# Notebook: a minibinder on a DNA polymerase ligase N-terminal domain, edit by edit

The target was a DNA polymerase ligase N-terminal domain-containing protein from unclassified Micromonospora.

Target sequence: MPPAFVLHHHRRPRPHFDLRLEEAGVLRSWAVPRGLPDSPRANRLAIAVADHHLDHLTYEDADKSIADIGTWEEHDRDDRRLLFTLHGRAGRRRYALIRTAEGWLLHLTKEQPADG

Starting binder, 76 residues: QDELEKLGLNPNSPAFASVASILFEALQQQPPEEFDVEEIVKNLSDEEAKMVRKAAKSRKIIKKMIKIAKKIYQNQ

A model of the two together, with the target as the first chain:
Amino acid sequence: MPPAFVLHHHRRPRPHFDLRLEEAGVLRSWAVPRGLPDSPRANRLAIAVADHHLDHLTYEDADKSIADIGTWEEHDRDDRRLLFTLHGRAGRRRYALIRTAEGWLLHLTKEQPADG
Amino acid sequence: QDELEKLGLNPNSPAFASVASILFEALQQQPPEEFDVEEIVKNLSDEEAKMVRKAAKSRKIIKKMIKIAKKIYQNQ
């Protein structure tokens, strides 16, 4: 079964998004204060946070709601970079998470998989 | 942190982490001395724009803001 992802909209400690990718039995997680980029020119700060248990995939409360959910697909990886596609409610989008000196950078790739 | 307080850059402001992210994005494209600050603030709220203008000239201040934003989310 392909691994799951969830994008949470979370109001605490401040309004932001959490991107969570299922891997090795946990949800590897990043806070993304400005949400996923919608342009290859709009790279976002992503902040690595603690892994979450898999039951968090469908978790909601008064401060946390599911903004998107589905599966994700890895294309390439090293210790500083993860290239992947999210298969969400509105279709698929390919991203890179890239470690920099200041933090992780979440980038929407210029080349995107065809929807059809 | 004392430098941020002297500039009025309050980590408790709702805009703080968003501004840190905006300046992180700008810093990936060019050094602070090359920022077009008016372009960066063009579509920001008044509070966000004020904070950007205070921080945008100093790489050290920008990096401090990013470090604090990371702590805000990592301490959950």

Structures and outcomes here are all computed, not measured: each reported effect rests on how a structure prediction model rated the interface.

## Helix 2 and the end of helix 5

If Glu25Met/Ile72Glu/Gln76Val is tested, it should come out far behind the template, here the starting design. In helix 2, Glu25 had paired with target Arg34; Met25 kept only its packing against Asn43. Near the end of helix 5, Glu72 gained a salt bridge with target Arg14, and Val76, in the tail, spread over His10, His16, Asp18 and Val49. Losing the charge at 25 may have outweighed these gains. The template stayed.

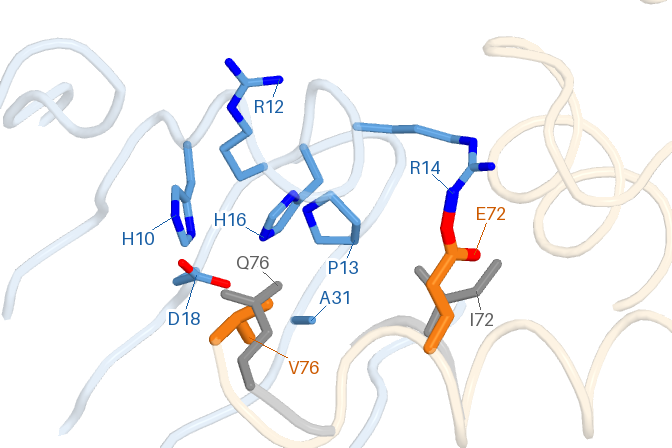
Gln76Val and Ile72Glu, with the old binder laid onto the new pose: old side chains gray, new ones orange, and target residues, among them Arg14 and His16, blue. These views use one predicted model apiece and draw its polar contacts as dashes; the discussion ignores those that don't recur across predictions.

Versus the template, the Ser21Asp/Ile22Val/Lys70Thr mutant is probably the stronger binder. Ser21, on helix 2, had only packed on target Arg34 and Leu45. Asp21 added a salt bridge with Arg34, and its side chain hydrogen-bonded to the backbone of both residues. Val22 still lay against Arg34, while Thr70 on helix 5 kept Ile47 but lost a hydrogen bond to the backbone of Glu102. A negative charge facing an arginine plausibly helped, though the edits were not separated. This mutant became the template.

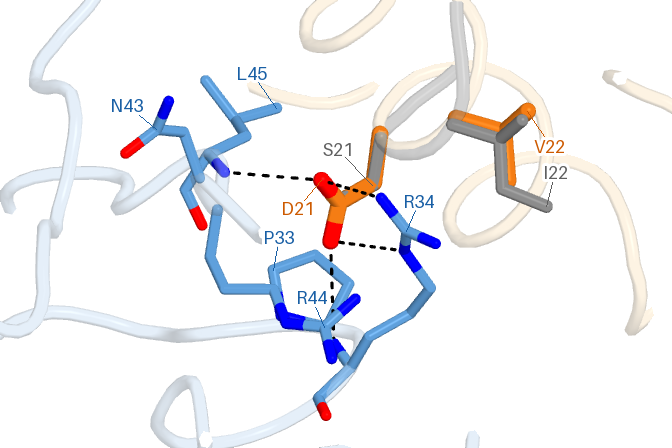
Ser21Asp and Ile22Val beside target Arg34 and Leu45.

It seems that Ala17Pro/Gln29Lys, when placed in the template, is favorable to binding, by prediction. Ala17, at the start of helix 2, had only grazed target Arg14 and Pro33; Pro17 packed against both. Farther along the helix, Lys29 hydrogen-bonded through its side chain to the backbone of Arg41, which Gln29 had hardly met. The larger nonpolar surface of proline may explain the fuller contact at 17. Both edits were carried forward.

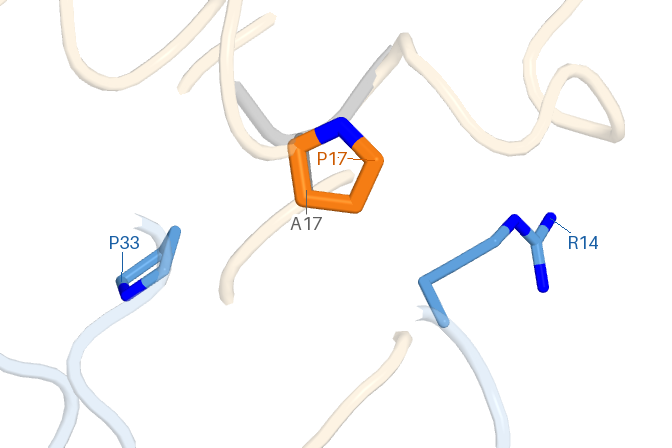
Ala17Pro beside target Arg14 and Pro33.

## Phe24 and the strand residues it covers

After Asn12Ala/Ser18Ala/Phe24Leu, the binder was predicted to hold on to the target far more loosely than the template does. Ala12 and Ala18 kept the earlier contacts with target Arg14 and Arg34. Phe24, in the middle of helix 2, had covered Arg44, Leu45, Glu102, Gly103 and Leu105; Leu24 let go of Arg44 and Gly103. Next door, the unedited Glu25 lost its salt bridge with Arg44. Leucine, smaller and without an aromatic ring, probably covered this patch less well. The template was kept.

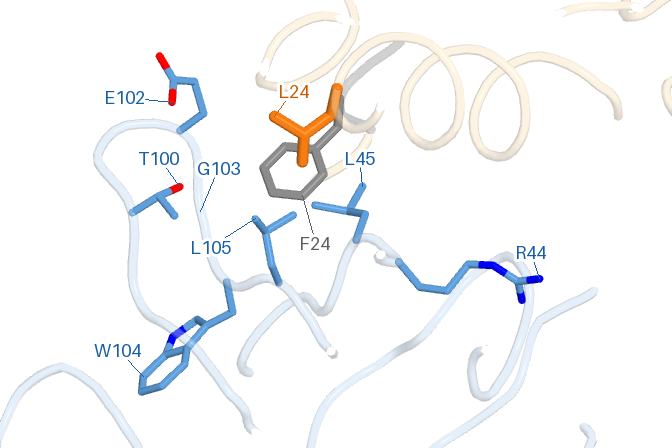
Phe24Leu beside target Arg44, Leu45, Glu102 and Leu105.

The binder bearing Ser18Asp/Phe24Leu/Tyr73Ala was predicted to underperform the template by a wide margin. In the template, Ser18 packed on target Arg34, Phe24 covered the patch around Leu45 and Leu105, and Tyr73, near the end of helix 5, touched Pro13, Arg14, His16, Ala31 and Ile47. For this mutant the model could not settle on a dependable placement, so there were no new contacts to read. Giving up two large aromatic side chains at once may have left too little nonpolar surface. The template did not change.

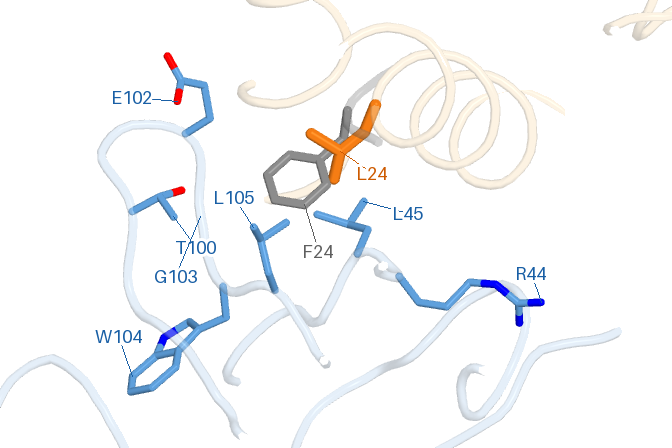
Phe24Leu, in the mutant that also carried Ser18Asp and Tyr73Ala, beside target Leu45 and Leu105.

Entry type: variant. Change: Val22Leu/Ile66Met/Gln76Tyr. Verdict: predicted strongly destabilizing for binding. Leu22 stayed against target Arg34, as Val22 had. Met66, on helix 5, kept Glu102 but lost Leu45, while Tyr76 added Arg12 to the tail's contact with Pro13. Elsewhere, Phe24 lost Gly103 and Leu27 lost Glu102. The extra aromatic contact at the tail apparently did not make up for thinner packing along the helices. The template remained in place.

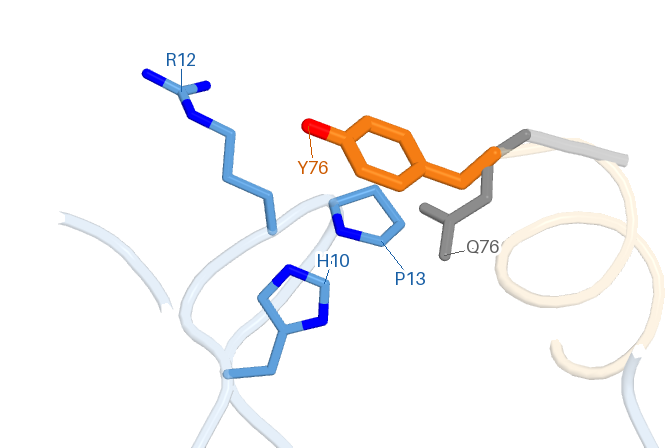
Gln76Tyr beside target Arg12 and Pro13.

## The acidic side chains facing Arg34 and Arg44

If Asp21Asn/Val22Leu/Ile72Val is tested, it should come out far behind the template. Asn21 still packed on target Pro33, Arg34 and Leu45, but the salt bridge with Arg34 and the hydrogen bonds were gone. Leu22 kept Arg34; Val72, one carbon shorter than isoleucine, kept Pro13 and lost Arg14. Asparagine is neutral, which likely accounts for the missing salt bridge, if not for the whole drop. The template stood.

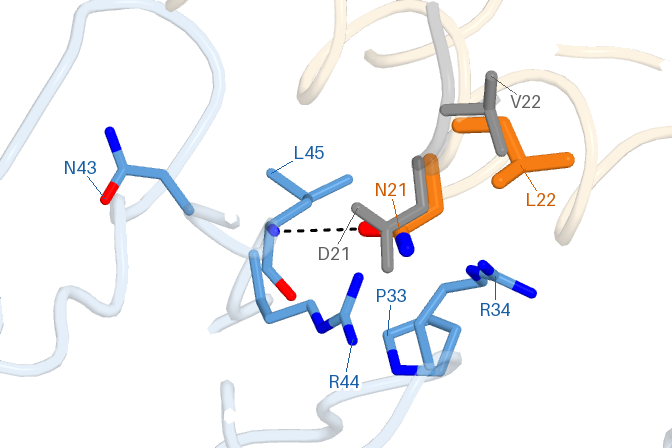
Asp21Asn and Val22Leu beside target Pro33, Arg34 and Leu45.

Versus the template, the Ser13Ala/Glu25Lys/Tyr73Phe mutant is probably a far weaker binder. Ala13, in the loop before helix 2, kept its backbone hydrogen bond to target Arg14. Phe73 gave up Arg14 but held Pro13, His16, Ala31 and Ile47. Glu25 had formed salt bridges with both Arg34 and Arg44; Lys25 formed neither and merely skimmed Arg41, Ala42 and Asn43. A positive side chain among arginines would be expected to be repelled. Nothing was carried forward.

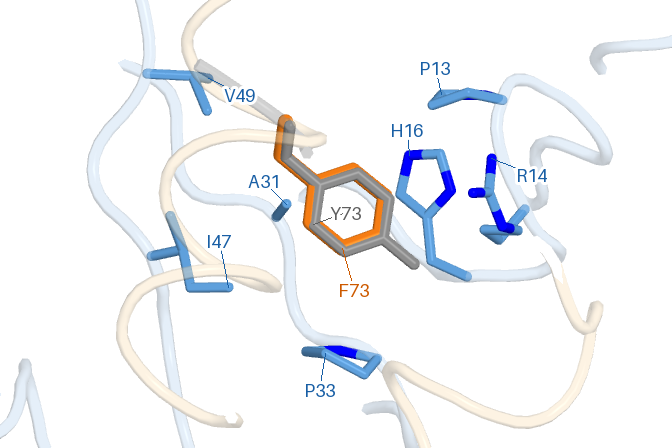
Tyr73Phe beside target Pro13, His16, Ala31 and Ile47.

It seems that Pro14Gln/Pro17Ile/Ile66Phe, when placed in the template, is strongly unfavorable to binding, again by prediction. Gln14 packed on target Arg14, which Pro14 had only brushed, and Ile17 kept both Arg14 and Pro33. Phe66 held Glu102 but lost Leu45. Unedited neighbors slipped too: Val22 left Arg34, and Gln28 lost its hydrogen bond to Glu102. The bulkier phenylalanine may have fitted poorly at 66. The template was unchanged.

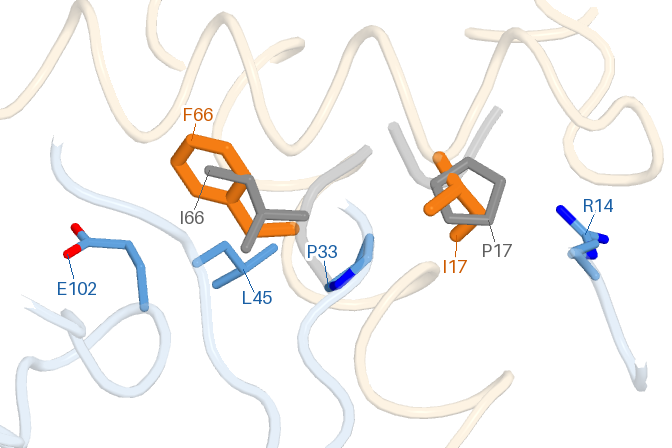
Pro17Ile and Ile66Phe beside target Arg14, Pro33, Leu45 and Glu102.

## From Arg14 across to Glu102

After Asn12Gln/Phe24Ile/Ile72Ser, the binder was predicted to hold on to the target far more loosely than the template does. Ile24 kept target Leu45 and Leu105 but lost Arg44, Glu102 and Gly103. Gln12 and Ser72 had no lasting contact, where Ile72 had packed on Pro13 and Arg14. The backbone hydrogen bonds from Pro11 and Ser13 to Arg14 vanished as well. Serine is small and polar, a likely poor substitute for isoleucine's nonpolar packing. The template held its place.

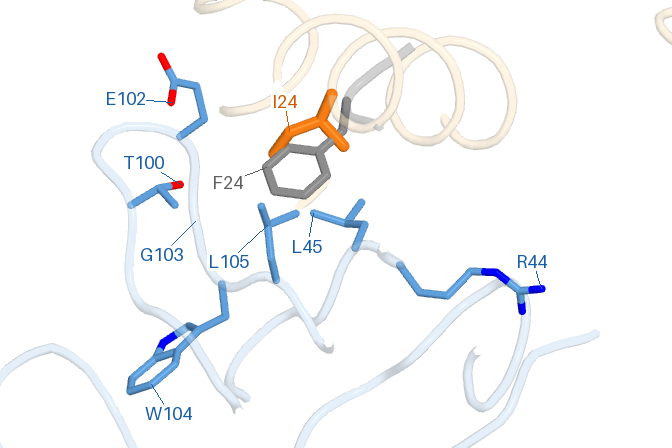
Phe24Ile beside target Arg44, Leu45, Glu102 and Leu105.

The binder bearing Val22Leu/Glu25Lys/Lys29Met was predicted to underperform the template by a wide margin. Leu22 stayed on target Arg34. Lys25 lost the salt bridges with Arg34 and Arg44 and only brushed Arg41, and Met29 lost the side-chain hydrogen bond to the backbone of Arg41. Phe24 also came away from Glu102 and Gly103. Reversing the charge at 25 probably set like against like. The template carried on unaltered.

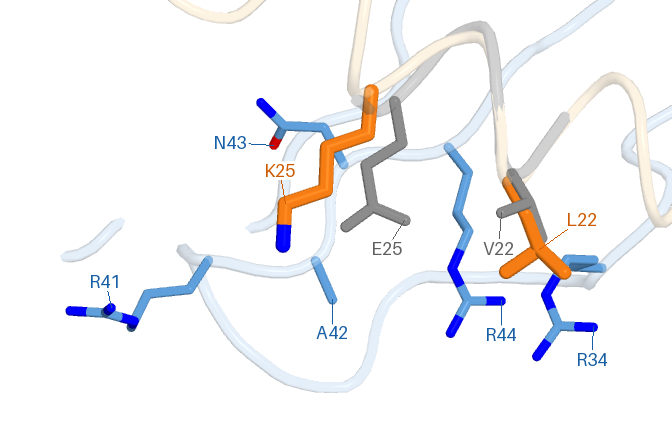
Glu25Lys and Val22Leu beside target Arg34, Arg41 and Arg44.

Entry type: variant. Change: Glu25Ala/Gln74Trp/Gln76Leu. Verdict: predicted strongly destabilizing for binding. Ala25 lost both salt bridges and just grazed target Asn43. On helix 5, Gln74 had packed on Ile47 and hydrogen-bonded through its side chain to the backbone of Ala48; Trp74 kept neither contact. Leu76 still packed on Pro13. Alanine has no charge to offer the arginines, which likely explains the loss at 25. The template was retained.

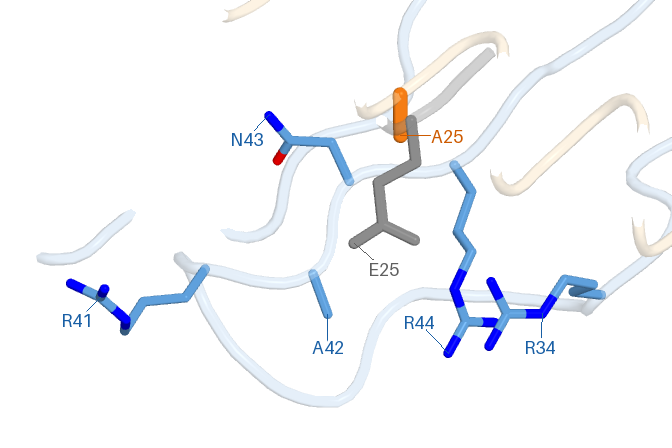
Glu25Ala beside target Arg34, Asn43 and Arg44.

If Asp21Glu/Gln28Asn is tested, it should come out far behind the template. Glu21 traded the salt bridge with target Arg34 for one with Arg14, and lost Leu45 along with the hydrogen bonds to the backbone there. Asn28, also on helix 2, kept Leu105 but lost Thr100 and the hydrogen bond to Glu102. Glutamate has the same charge as aspartate on a longer side chain, which may be why its partner changed. The template stayed put.

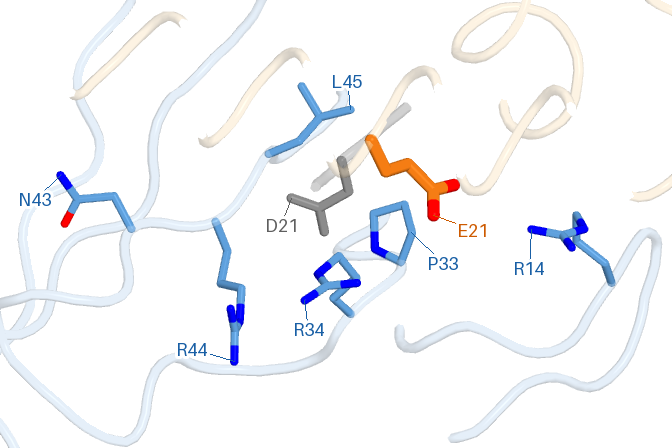
Asp21Glu beside target Arg14, Arg34 and Leu45.

## Helix 5 and the Arg14 corner

Versus the template, the Ser18Arg/Thr70Lys mutant is probably an equally good binder. Arg18 packed on target Arg34, as Ser18 had. Lys70 kept Ile47 and regained a side-chain hydrogen bond to the backbone of Glu102. That gain may have been offset by placing a second positive charge beside Arg34. With no predicted advantage, the edits were not adopted.

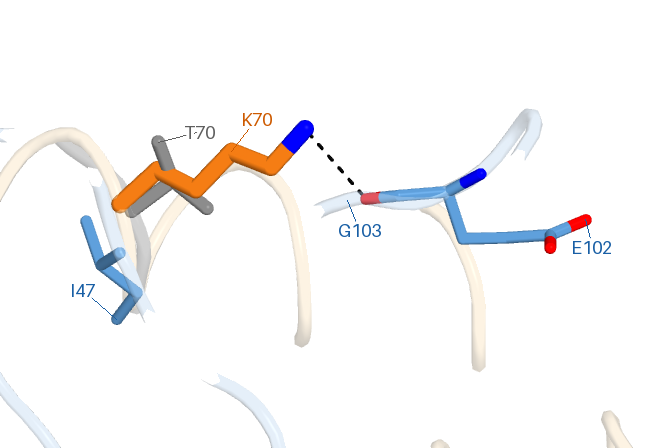
Thr70Lys beside target Ile47 and Glu102.

It seems that Gln1Ser/Asn12Asp/Tyr73Met, when placed in the template, is favorable to binding, as modelled. Position 1, in the leading loop, had no lasting contact before or after. Asp12 made a salt bridge with target Arg14, which Asn12 had only brushed. Met73 kept His16, Ala31 and Ile47 but gave up Pro13 and Arg14, and Ser13 lost its backbone hydrogen bond to Arg14. The new charge pair may have repaid those losses. This mutant became the template.

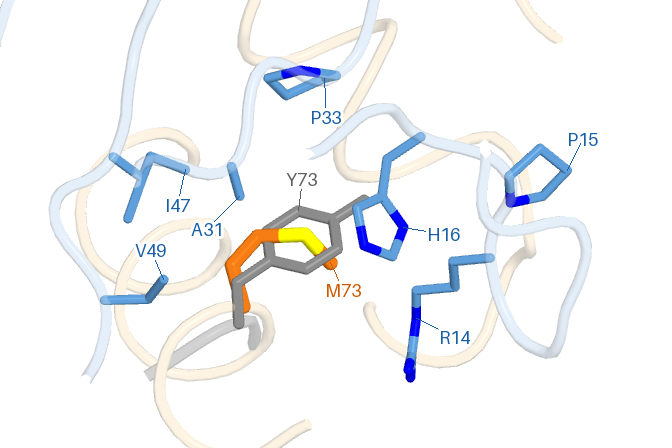
Tyr73Met beside target His16, Ala31 and Ile47.

After Asp21Ser/Val22Ile, the binder was predicted to hold on to the target about as tightly as the template does. Ser21 lost the salt bridge with target Arg34 but kept a side-chain hydrogen bond to the backbone of Leu45; Ile22 stayed on Arg34. Glu25 let go of Arg34, while Glu48 formed a new salt bridge with it. That replacement charge may have balanced the loss. The template was left alone.

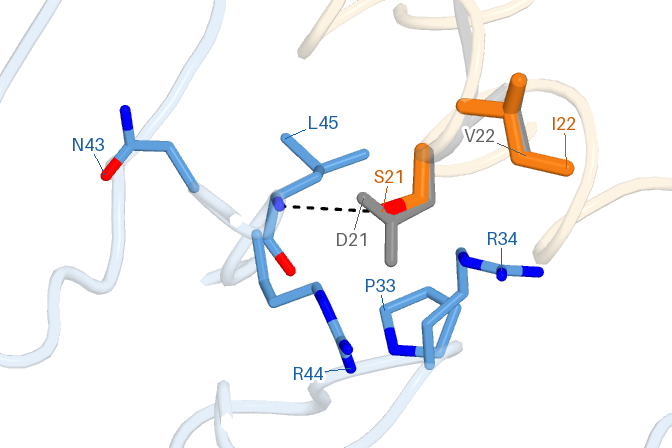
Asp21Ser and Val22Ile beside target Arg34 and Leu45.

The binder bearing Ser13Glu/Val22His/Ala69Tyr was predicted to underperform the template by a wide margin. His22 added a hydrogen bond to target Arg34, and Tyr69, on helix 5, packed on Pro33, Leu45 and Ile47, where Ala69 had only brushed Ile47. Yet Glu13 found no lasting contact, Asp12 lost its salt bridge with Arg14, and Pro17 came off Pro33. The much larger tyrosine may have pushed neighboring contacts aside. The template survived.

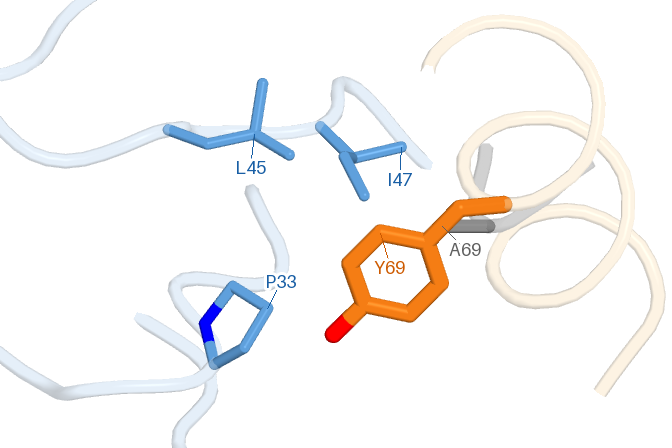
Ala69Tyr beside target Pro33, Leu45 and Ile47.

Entry type: variant. Change: Ser13Leu/Val22Thr/Gln76His. Verdict: predicted neutral for binding. Leu13 brushed target Arg14 just as Ser13 had. Thr22 exchanged packing on Arg34 for a hydrogen bond to it, and His76 packed on His16, which Gln76 had only skimmed. Such small exchanges probably cancelled out. The template was not replaced.

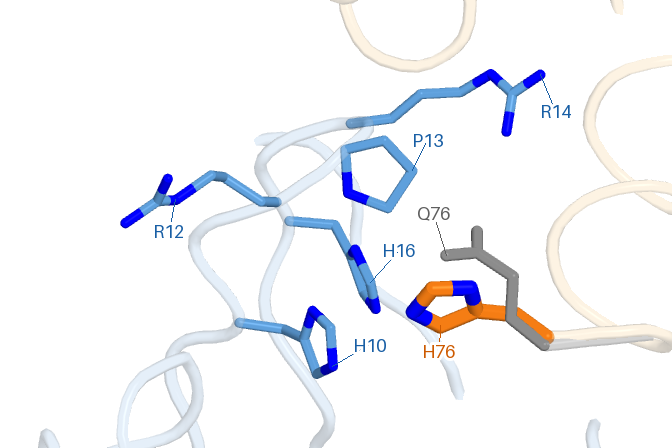
Gln76His beside target Pro13, Arg14 and His16.

## The final binder

The best design overall was the Gln1Ser/Asn12Asp/Tyr73Met mutant, predicted to be far better than the starting design.

Final binder sequence: SDELEKLGLNPDSPAFPSVADVLFEALQKQPPEEFDVEEIVKNLSDEEAKMVRKAAKSRKIIKKMIKIATKIMQNQ

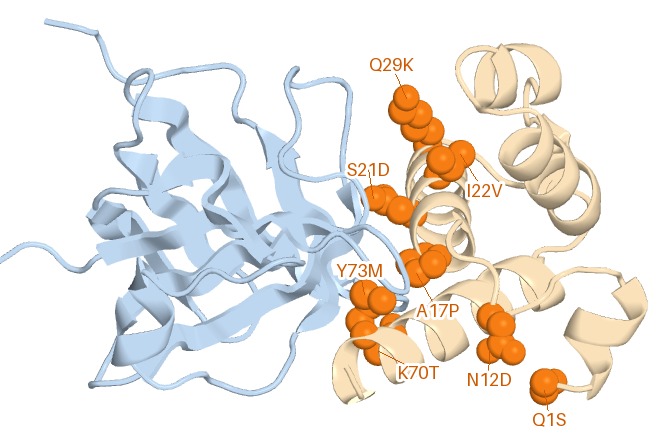
The whole final complex, with the target pale blue, the binder pale orange, and the side chains that differ from the start shown as orange spheres.

## What this target wants from a binder

The predictions favor acidic side chains facing the target's arginines. Position 25 gave the steadiest signal: methionine, lysine and alanine all went with large predicted losses, though always alongside other edits. Glutamate there, able to meet Arg34 and Arg44, is the choice to keep. Aspartate at 12 and 21 arrived in improved mutants, pairing with Arg14 and Arg34. Position 21 is less strict, since serine held level when Val22Ile came with it.

Between the charges, the target favors nonpolar bulk. Phenylalanine at 24 suits the patch around Leu45 and Leu105; leucine and isoleucine appeared only in much weaker mutants. Isoleucine at 66 and 72 is likewise best left alone, and proline at 17 suits Arg14 and Pro33. At 73, methionine came with a gain, whereas alanine and phenylalanine came with losses, so an aromatic ring does not seem essential there.

Lysine at 29 and glutamine at 28 and 74 supply polar contacts worth keeping. Position 70 accepts threonine or lysine, and 22 tolerates isoleucine or threonine in some settings. What to avoid is a positive or neutral side chain at 25, a trimmed side chain at 24, and added bulk at 66 or 69, with the caution that none of these edits was tried alone.